# Shaping a minibinder for a Coleophoma ACB domain

The target is an ACB domain-containing protein from Coleophoma: MAPTLSAEFLKAKEDAKYLAKTPAPADLLDMYAFYRQAVQEPPFESAEKPSKFALKDRAKYSAWEKVVKEGVTPEAAQTKYIDHVEGMKKTYGFDPSREPVLWGAAA

The starting design is a minibinder of 94 residues: GKYKEKMAGLSPEERKKKSKEIFEKAMDSVDDNDAVFIYLLSEILEKYAKKHGVNIEDDIAEAMIKAIEEYLKTTELSEEERKKYEDVLKALNQ

The site comprises the target's helical residues Pro25, Ala26, Leu28, Leu29, Leu55, Lys56, Arg58, Ala59, Lys60, Ser62 and Ala63, plus Lys52 and Phe53 in a loop. The binder meets it with helices 2 and 3 and the loop between them. All structures and outcomes here are computed, and none has been measured.

Each variant is built on the running best and compared with it. Residues belong to the binder unless identified as the target's.

## Asparagine in place of Asp32, glutamine in place of Tyr39, lysine in place of Leu41

Asp32, in the loop, forms salt bridges with target Lys49 and Arg58 and a backbone hydrogen bond to target Ser62. On helix 3, Tyr39 packs against target Pro25, Leu29, Lys56 and Ala59, while Leu41 grazes target Leu55.

The combination is computed to be strongly unfavorable, and no reliable complex emerges. Losing both a charge and a broad aromatic surface could explain this.

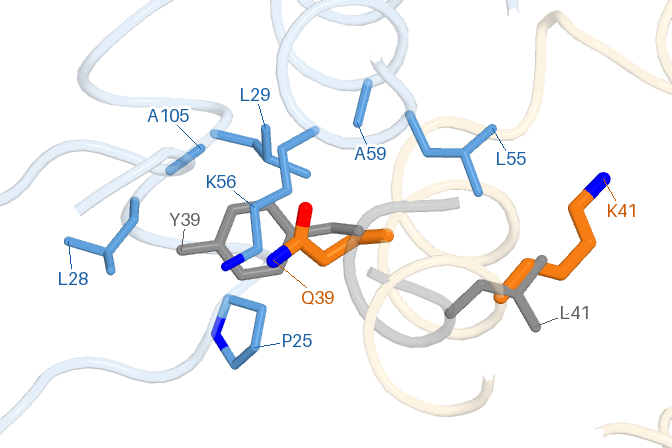
Glutamine in place of Tyr39 and lysine in place of Leu41 near target Pro25, Leu29 and Leu55, with old side chains gray, new ones orange and target residues blue. Each close-up shows one of several predicted models, with close polar atoms joined by dashes; the discussion ignores those that don't recur across predictions.

## Glutamine in place of Met27, leucine in place of Ala35, valine in place of Ile60

Met27, on helix 2, lies against target Leu55 and makes a backbone hydrogen bond to target Arg58. Ala35, on helix 3, touches target Ala59; Ile60, on helix 4, brushes target Phe53.

By the model, this variant is much less likely to bind. Gln27 hydrogen-bonds to target Lys52 and Arg58 but leaves Leu55. Leu35 shifts to target Ser62 and Ala63, and Asp32 loses its backbone bond. The new polar contacts seem a poor exchange for the original fit.

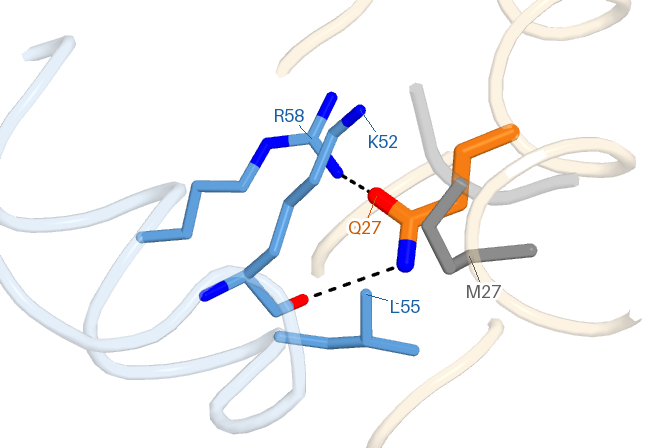
Glutamine in place of Met27, with target Lys52, Leu55 and Arg58.

## Lysine in place of Glu24, glutamine in place of Ala35, proline in place of Glu43

Glu24, on helix 2, packs against target Lys52 and Phe53. Ala35 meets target Ala59, and Glu43, on helix 3, forms a salt bridge with target Lys56.

These mutations are computed to be highly unfavorable. Gln35 adds a hydrogen bond to the backbone of target Ser62, but Lys24 makes no lasting contact, and both Glu43 and Glu46 lose their bridges to target Lys56. Proline may distort the helix, and lysine may be repelled by this positive surface.

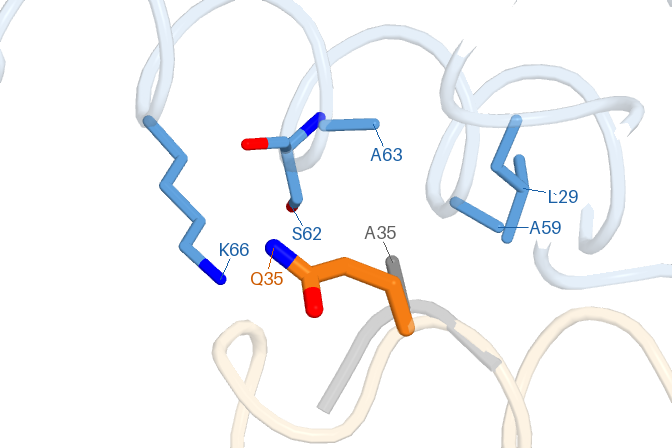
Glutamine in place of Ala35, with target Ala59, Ser62 and Ala63.

## Leucine in place of Ile38, valine in place of Ser42, arginine in place of Glu43

All three lie on helix 3. Ile38 contacts target Leu55, Arg58 and Ala59; Ser42 contacts target Leu55 and Lys56; Glu43 pairs with that lysine.

Binding becomes far less likely, by the model. Val42 keeps serine's partners, but Leu38 loses target Leu55, Arg43 moves to target Pro25, and Lys20 and Phe23 leave target Phi53's ring. Altered side-chain shapes may shift the whole binder.

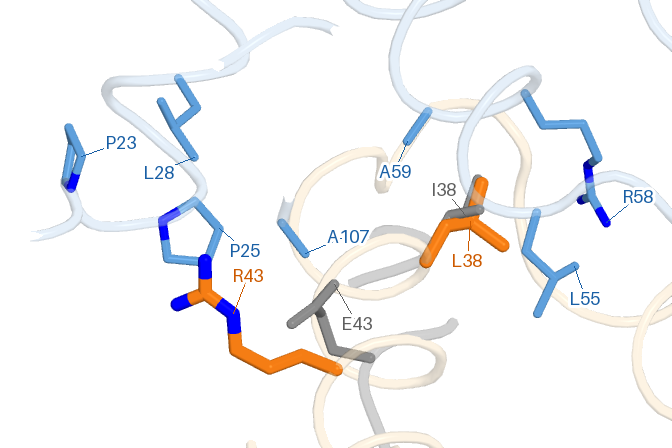
Leucine in place of Ile38 and arginine in place of Glu43, with target Pro25, Leu55, Arg58 and Ala59.

## Glutamate in place of Asp32, threonine in place of Tyr39, glutamine in place of Glu43

Asp32 pairs with target Lys49 and Arg58, Tyr39 spans target Pro25, Leu29, Lys56 and Ala59, and Glu43 bridges to target Lys56.

The result is computed to be unfavorable. Glu32 preserves the loop's interactions, but Thr39 reaches only target Pro25 and Gln43 cannot form a salt bridge. Threonine is probably too short to cover tyrosine's patch.

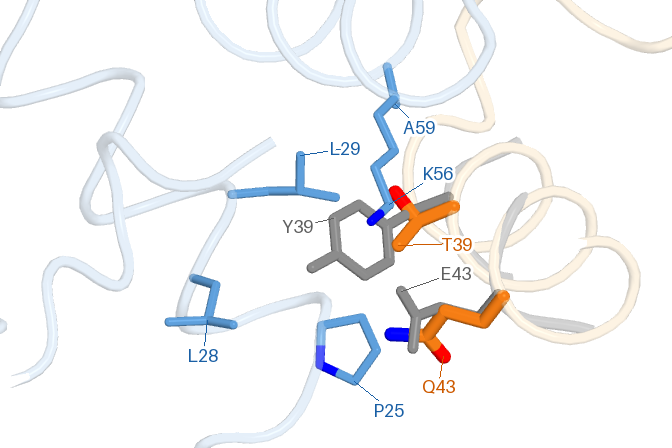
Threonine in place of Tyr39 and glutamine in place of Glu43, with target Pro25, Leu29, Lys56 and Ala59.

## Leucine in place of Tyr3, valine in place of Ala35, leucine in place of Tyr39

Tyr3, on helix 1, has no persistent target contact. Ala35 and Tyr39, a helical turn apart, both touch target Ala59.

The model finds this variant much less likely to bind and cannot place it with confidence. All the new side chains are nonpolar, which suggests that hydrophobicity alone is insufficient.

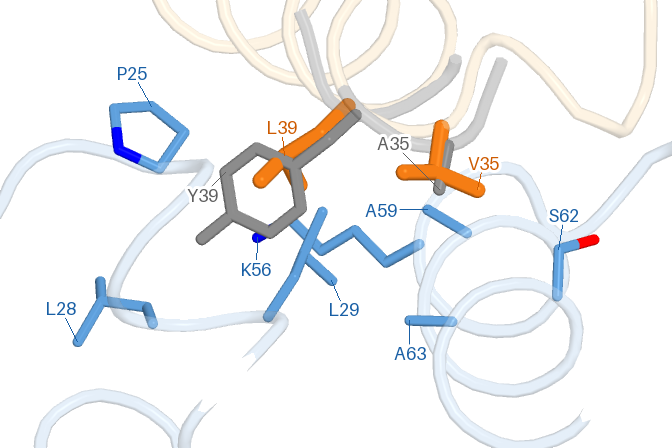
Valine in place of Ala35 and leucine in place of Tyr39, with target Pro25, Leu29, Ala59 and Ser62.

## Proline in place of Ala35, leucine in place of Tyr39, aspartate in place of Glu43

Along one face of helix 3, Ala35 touches target Ala59, Tyr39 extends from there to target Pro25, and Glu43 pairs with target Lys56.

Together the changes are computed to be strongly unfavorable. Pro35 adds contacts with target Ser62 and Ala63, but Leu39 misses target Ala59 and Asp43 disengages. The shorter side chains at 39 and 43 may lack the necessary reach.

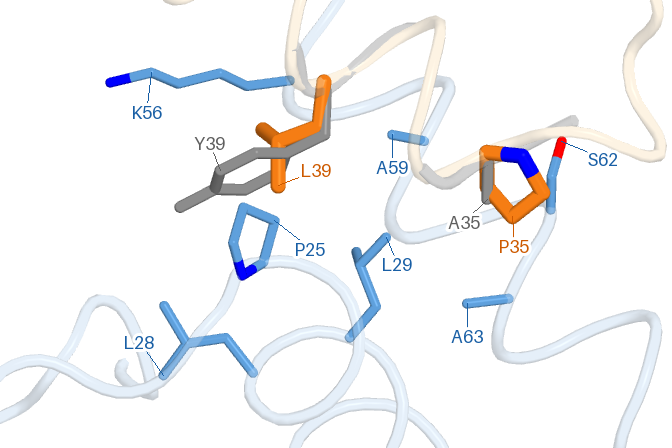
Proline in place of Ala35 and leucine in place of Tyr39, with target Leu29, Ala59, Ser62 and Ala63.

## Glutamine in place of Met27, glutamine in place of Ile38, tyrosine in place of Glu46

Met27 and Ile38 both pack against target Leu55. Glu46, on helix 3, forms a salt bridge with target Lys56.

This design is far less likely to bind, by the model. Gln27 hydrogen-bonds to target Lys52, and Gln38 to target Ala59 and Ser62, while Tyr46 finds no stable partner. Uncovering the target's leucine and losing a salt bridge plausibly outweigh the new bonds.

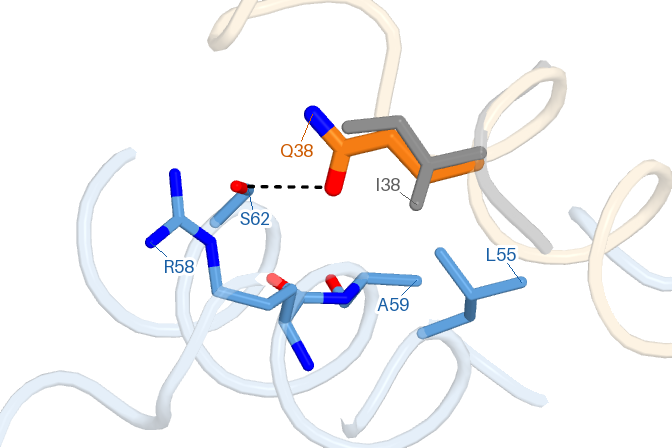
Glutamine in place of Ile38, with target Leu55, Arg58, Ala59 and Ser62.

## Lysine in place of Leu40, leucine in place of Glu43, glycine in place of Ala67

Leu40, on helix 3, skims target Pro25, and Glu43 bridges to target Lys56. Ala67, on helix 4, has no steady target contact.

The set is computed to be favorable and becomes the running best. Lys40 packs against target Pro25, Leu43 lightly touches target Pro25 and Lys56, and Ala35 gains target Ala63, though Met27 loses its backbone bond. Lysine's long hydrocarbon stem may suit the proline ring. The Glu43 salt bridge appears dispensable here, perhaps because Glu46 supplies another.

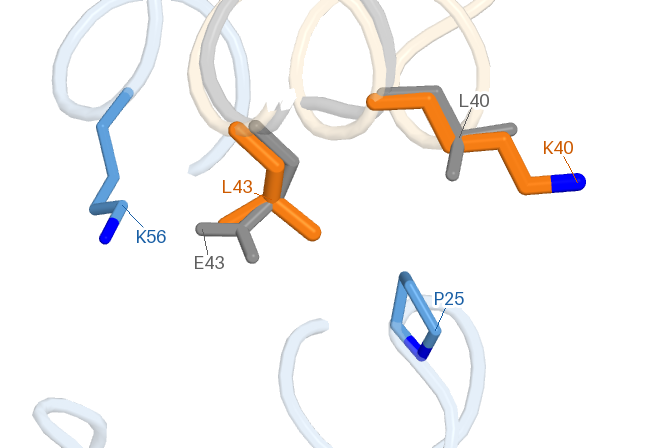
Lysine in place of Leu40 and leucine in place of Glu43, with target Pro25 and Lys56.

## Aspartate in place of Met27, phenylalanine in place of Ile38, tyrosine in place of Leu41

Met27 and Ile38 rest against target Leu55, which Leu41 only brushes.

The model makes binding much less likely. Asp27 forms salt bridges with target Lys52 and Arg58, and Tyr41 packs against target Leu55, but positions 27 and 38 both lose that leucine. The new contacts apparently cannot replace this nonpolar pair.

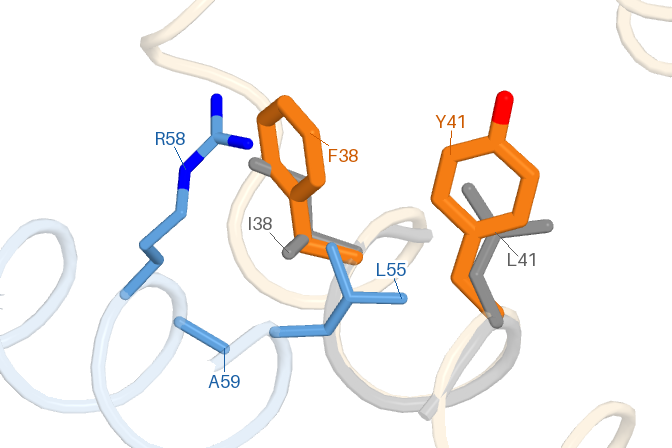
Phenylalanine in place of Ile38 and tyrosine in place of Leu41, with target Leu55, Arg58 and Ala59.

## Serine in place of Met27, methionine in place of Val30, alanine in place of Ile38

Met27 and Ile38 flank target Leu55, and Val30, in the loop, grazes target Arg58.

The mutations are computed to be unfavorable. Ser27 and Ala38 make only glancing contacts, Met30 has no lasting one, and Asp32 loses its bridge to target Arg58. The smaller side chains probably leave the interface underfilled.

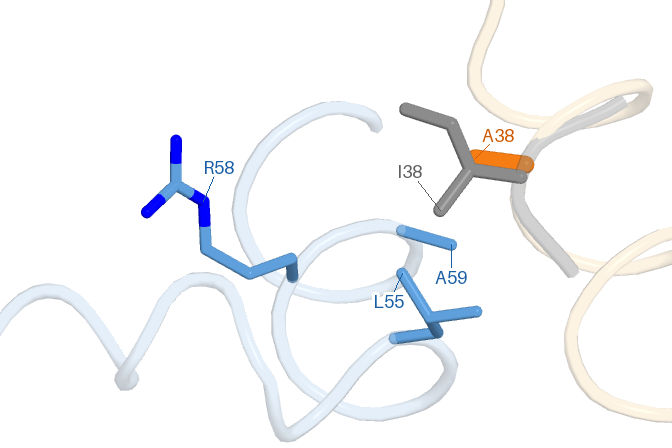
Alanine in place of Ile38, with target Leu55, Arg58 and Ala59.

## Leucine in place of Phe23, leucine in place of Asn33, alanine in place of Tyr39

Phe23, on helix 2, packs against target Phe53 and Leu55. Asn33, in the loop, brushes target Ser62. Tyr39 now covers target Leu28 as well as its original partners.

By the model, the variant is far less likely to bind, with no dependable docking arrangement. Removing two aromatic rings may weaken both patches at once.

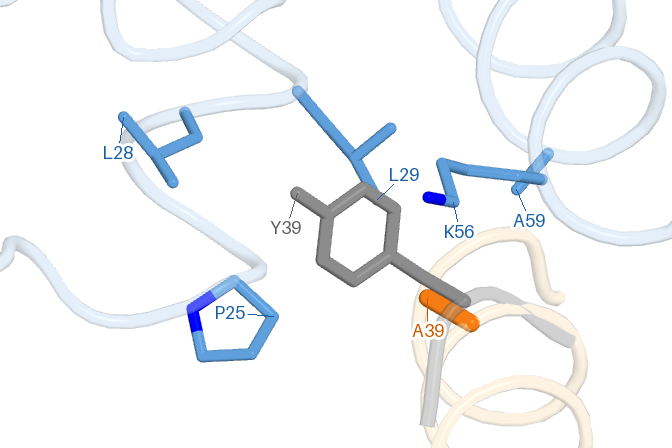
Alanine in place of Tyr39, with target Pro25, Leu28, Leu29, Lys56 and Ala59.

## Arginine in place of Lys20, glycine in place of Ser42, leucine in place of Met64

Lys20, on helix 2, lies against target Phe53, and Ser42 against target Leu55 and Lys56. Met64, on helix 4, just reaches target Leu55.

This variant is more likely to bind, by the model, and is carried forward as the running best. Arg20 retains target Phe53, while Gly42 and Leu64 make little or no contact. Leu43 now packs against target Lys56 and Leu45 against target Leu55, although Asp28 loses its salt bridge to target Lys52 and Ala35 leaves target Ala63. Glycine may let helix 3 settle closer, but its contribution is not isolated.

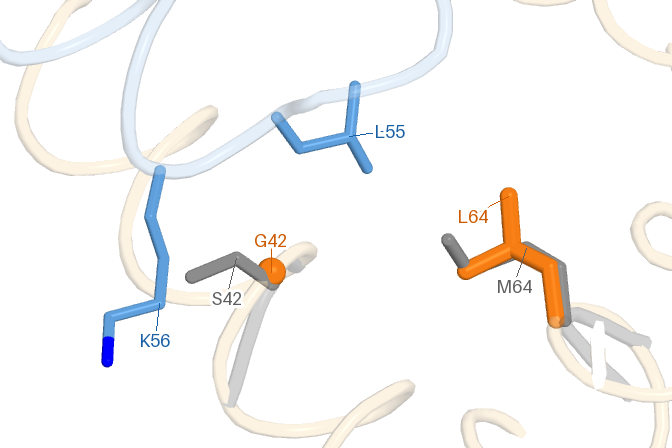
Glycine in place of Ser42 and leucine in place of Met64, with target Leu55 and Lys56.

## Threonine in place of Arg20, valine in place of Phe23, tyrosine in place of Ile60

All three original residues now pack against target Phe53, and Phe23 also reaches target Leu55.

The exchange is computed to be unfavorable. Each replacement still touches target Phe53, but Val23 and Leu45 are out of contact with target Leu55. Valine is probably too small to span both target residues.

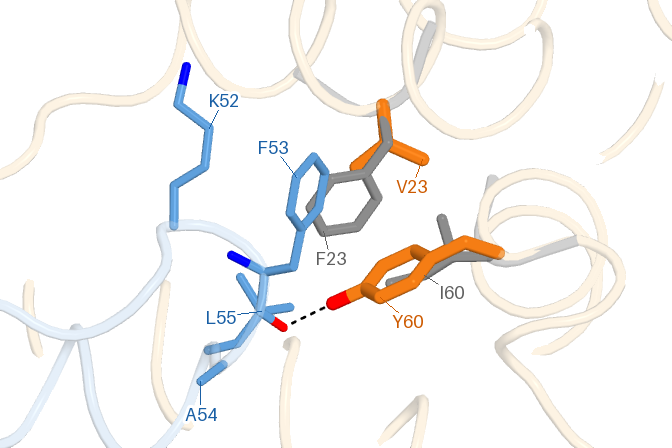
Valine in place of Phe23 and tyrosine in place of Ile60, with target Phe53 and Leu55.

## Glycine in place of Phe23, aspartate in place of Tyr39, tryptophan in place of Glu46

Phe23 covers target Phe53 and Leu55, Tyr39 covers the patch around target Leu29, and Glu46 pairs with target Lys56.

These mutations are computed to be severely unfavorable, and the binder's position is unresolved. The likely cause is the combined loss of two rings and a salt bridge.

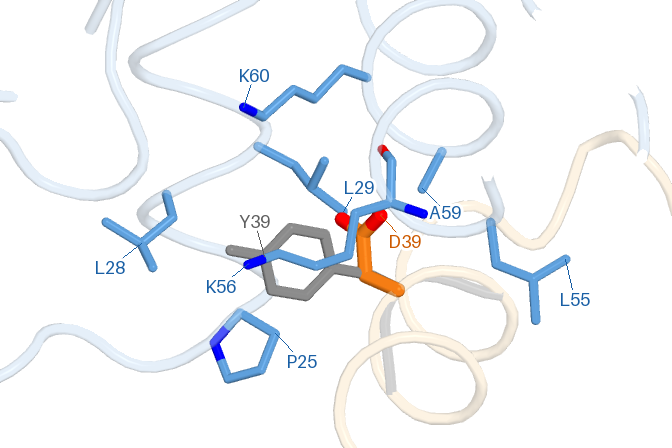
Aspartate in place of Tyr39, laid onto the earlier design's pose, with target Pro25, Leu29, Lys56 and Ala59.

## Leucine in place of Arg20, lysine in place of Met27, phenylalanine in place of Leu41

Arg20 contacts target Phe53. Met27 packs against target Leu55, which Leu41 touches lightly.

Binding is much less likely, by the model. Leu20 meets target Lys52 and Phe53, and Phe41 remains peripheral. Lys27 sits near the positive target Arg58, and Phe23 and Glu24 lose target Phe53. Charge repulsion may displace helix 2.

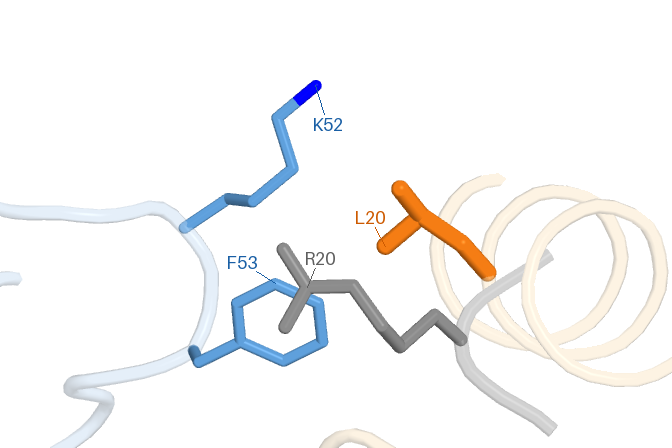
Leucine in place of Arg20, with target Lys52 and Phe53.

## Leucine in place of Phe23, isoleucine in place of Ala35, tryptophan in place of Ile60

Phe23 and Ile60 share target Phe53, with Phe23 also touching target Leu55. Ala35 sits against target Ala59.

The variant is computed to be unfavorable. Leu23 and Trp60 contact only target Phe53, Ile35 moves to target Leu29 and Ala63, and Asp32 loses its backbone bond. Extra bulk at 35 may push the neighboring loop away.

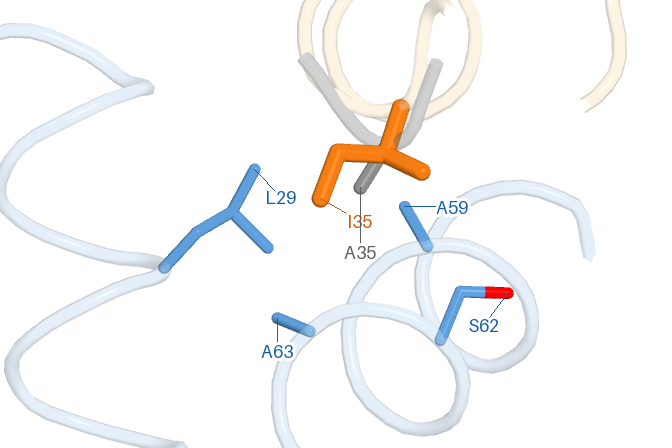
Isoleucine in place of Ala35, with target Leu29, Ala59, Ser62 and Ala63.

## What the target asks of a binder

The overall best design carries Arg20, Lys40, Gly42, Leu43, Leu64 and Gly67. By the model, it is more likely to bind than the starting design, and its interface is predicted with confidence.

Its sequence is: GKYKEKMAGLSPEERKKKSREIFEKAMDSVDDNDAVFIYKLGLILEKYAKKHGVNIEDDIAEALIKGIEEYLKTTELSEEERKKYEDVLKALNQ

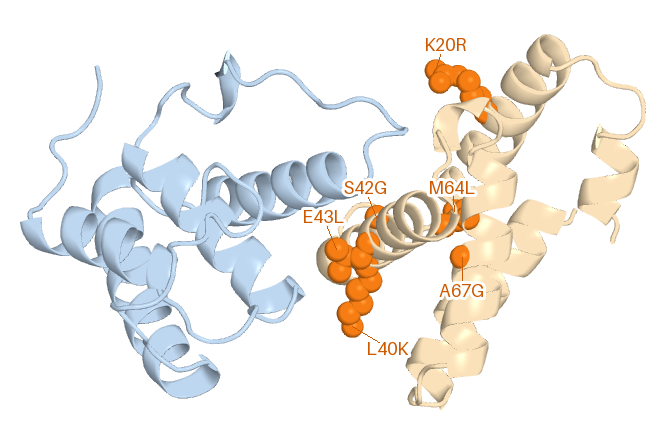
The final complex, with the target pale blue, the binder pale orange and side chains that differ from the start as orange spheres.

Because the mutations came in groups, the preferences of individual positions are inferences. The predictions favor nonpolar cover for target Phe53 and Leu55: an aromatic ring at 23, methionine at 27 and isoleucine at 38, supported by Arg20, Glu24, Leu45 and Ile60. They also favor tyrosine at 39, spanning target Pro25, Leu29, Lys56 and Ala59, and a small alanine at 35.

Around this core, the preferred design has acidic residues at 32 and 46, facing target Arg58 and Lys56. Lysine at 40 and leucine at 43 supply packing against target Pro25 and Lys56, with glycine accommodated at 42.

The predictions argue against shrinking the rings at 23 and 39, enlarging Ala35, placing positive charge at 27 beside target Arg58, or trading the packing on target Leu55 for hydrogen bonds and salt bridges.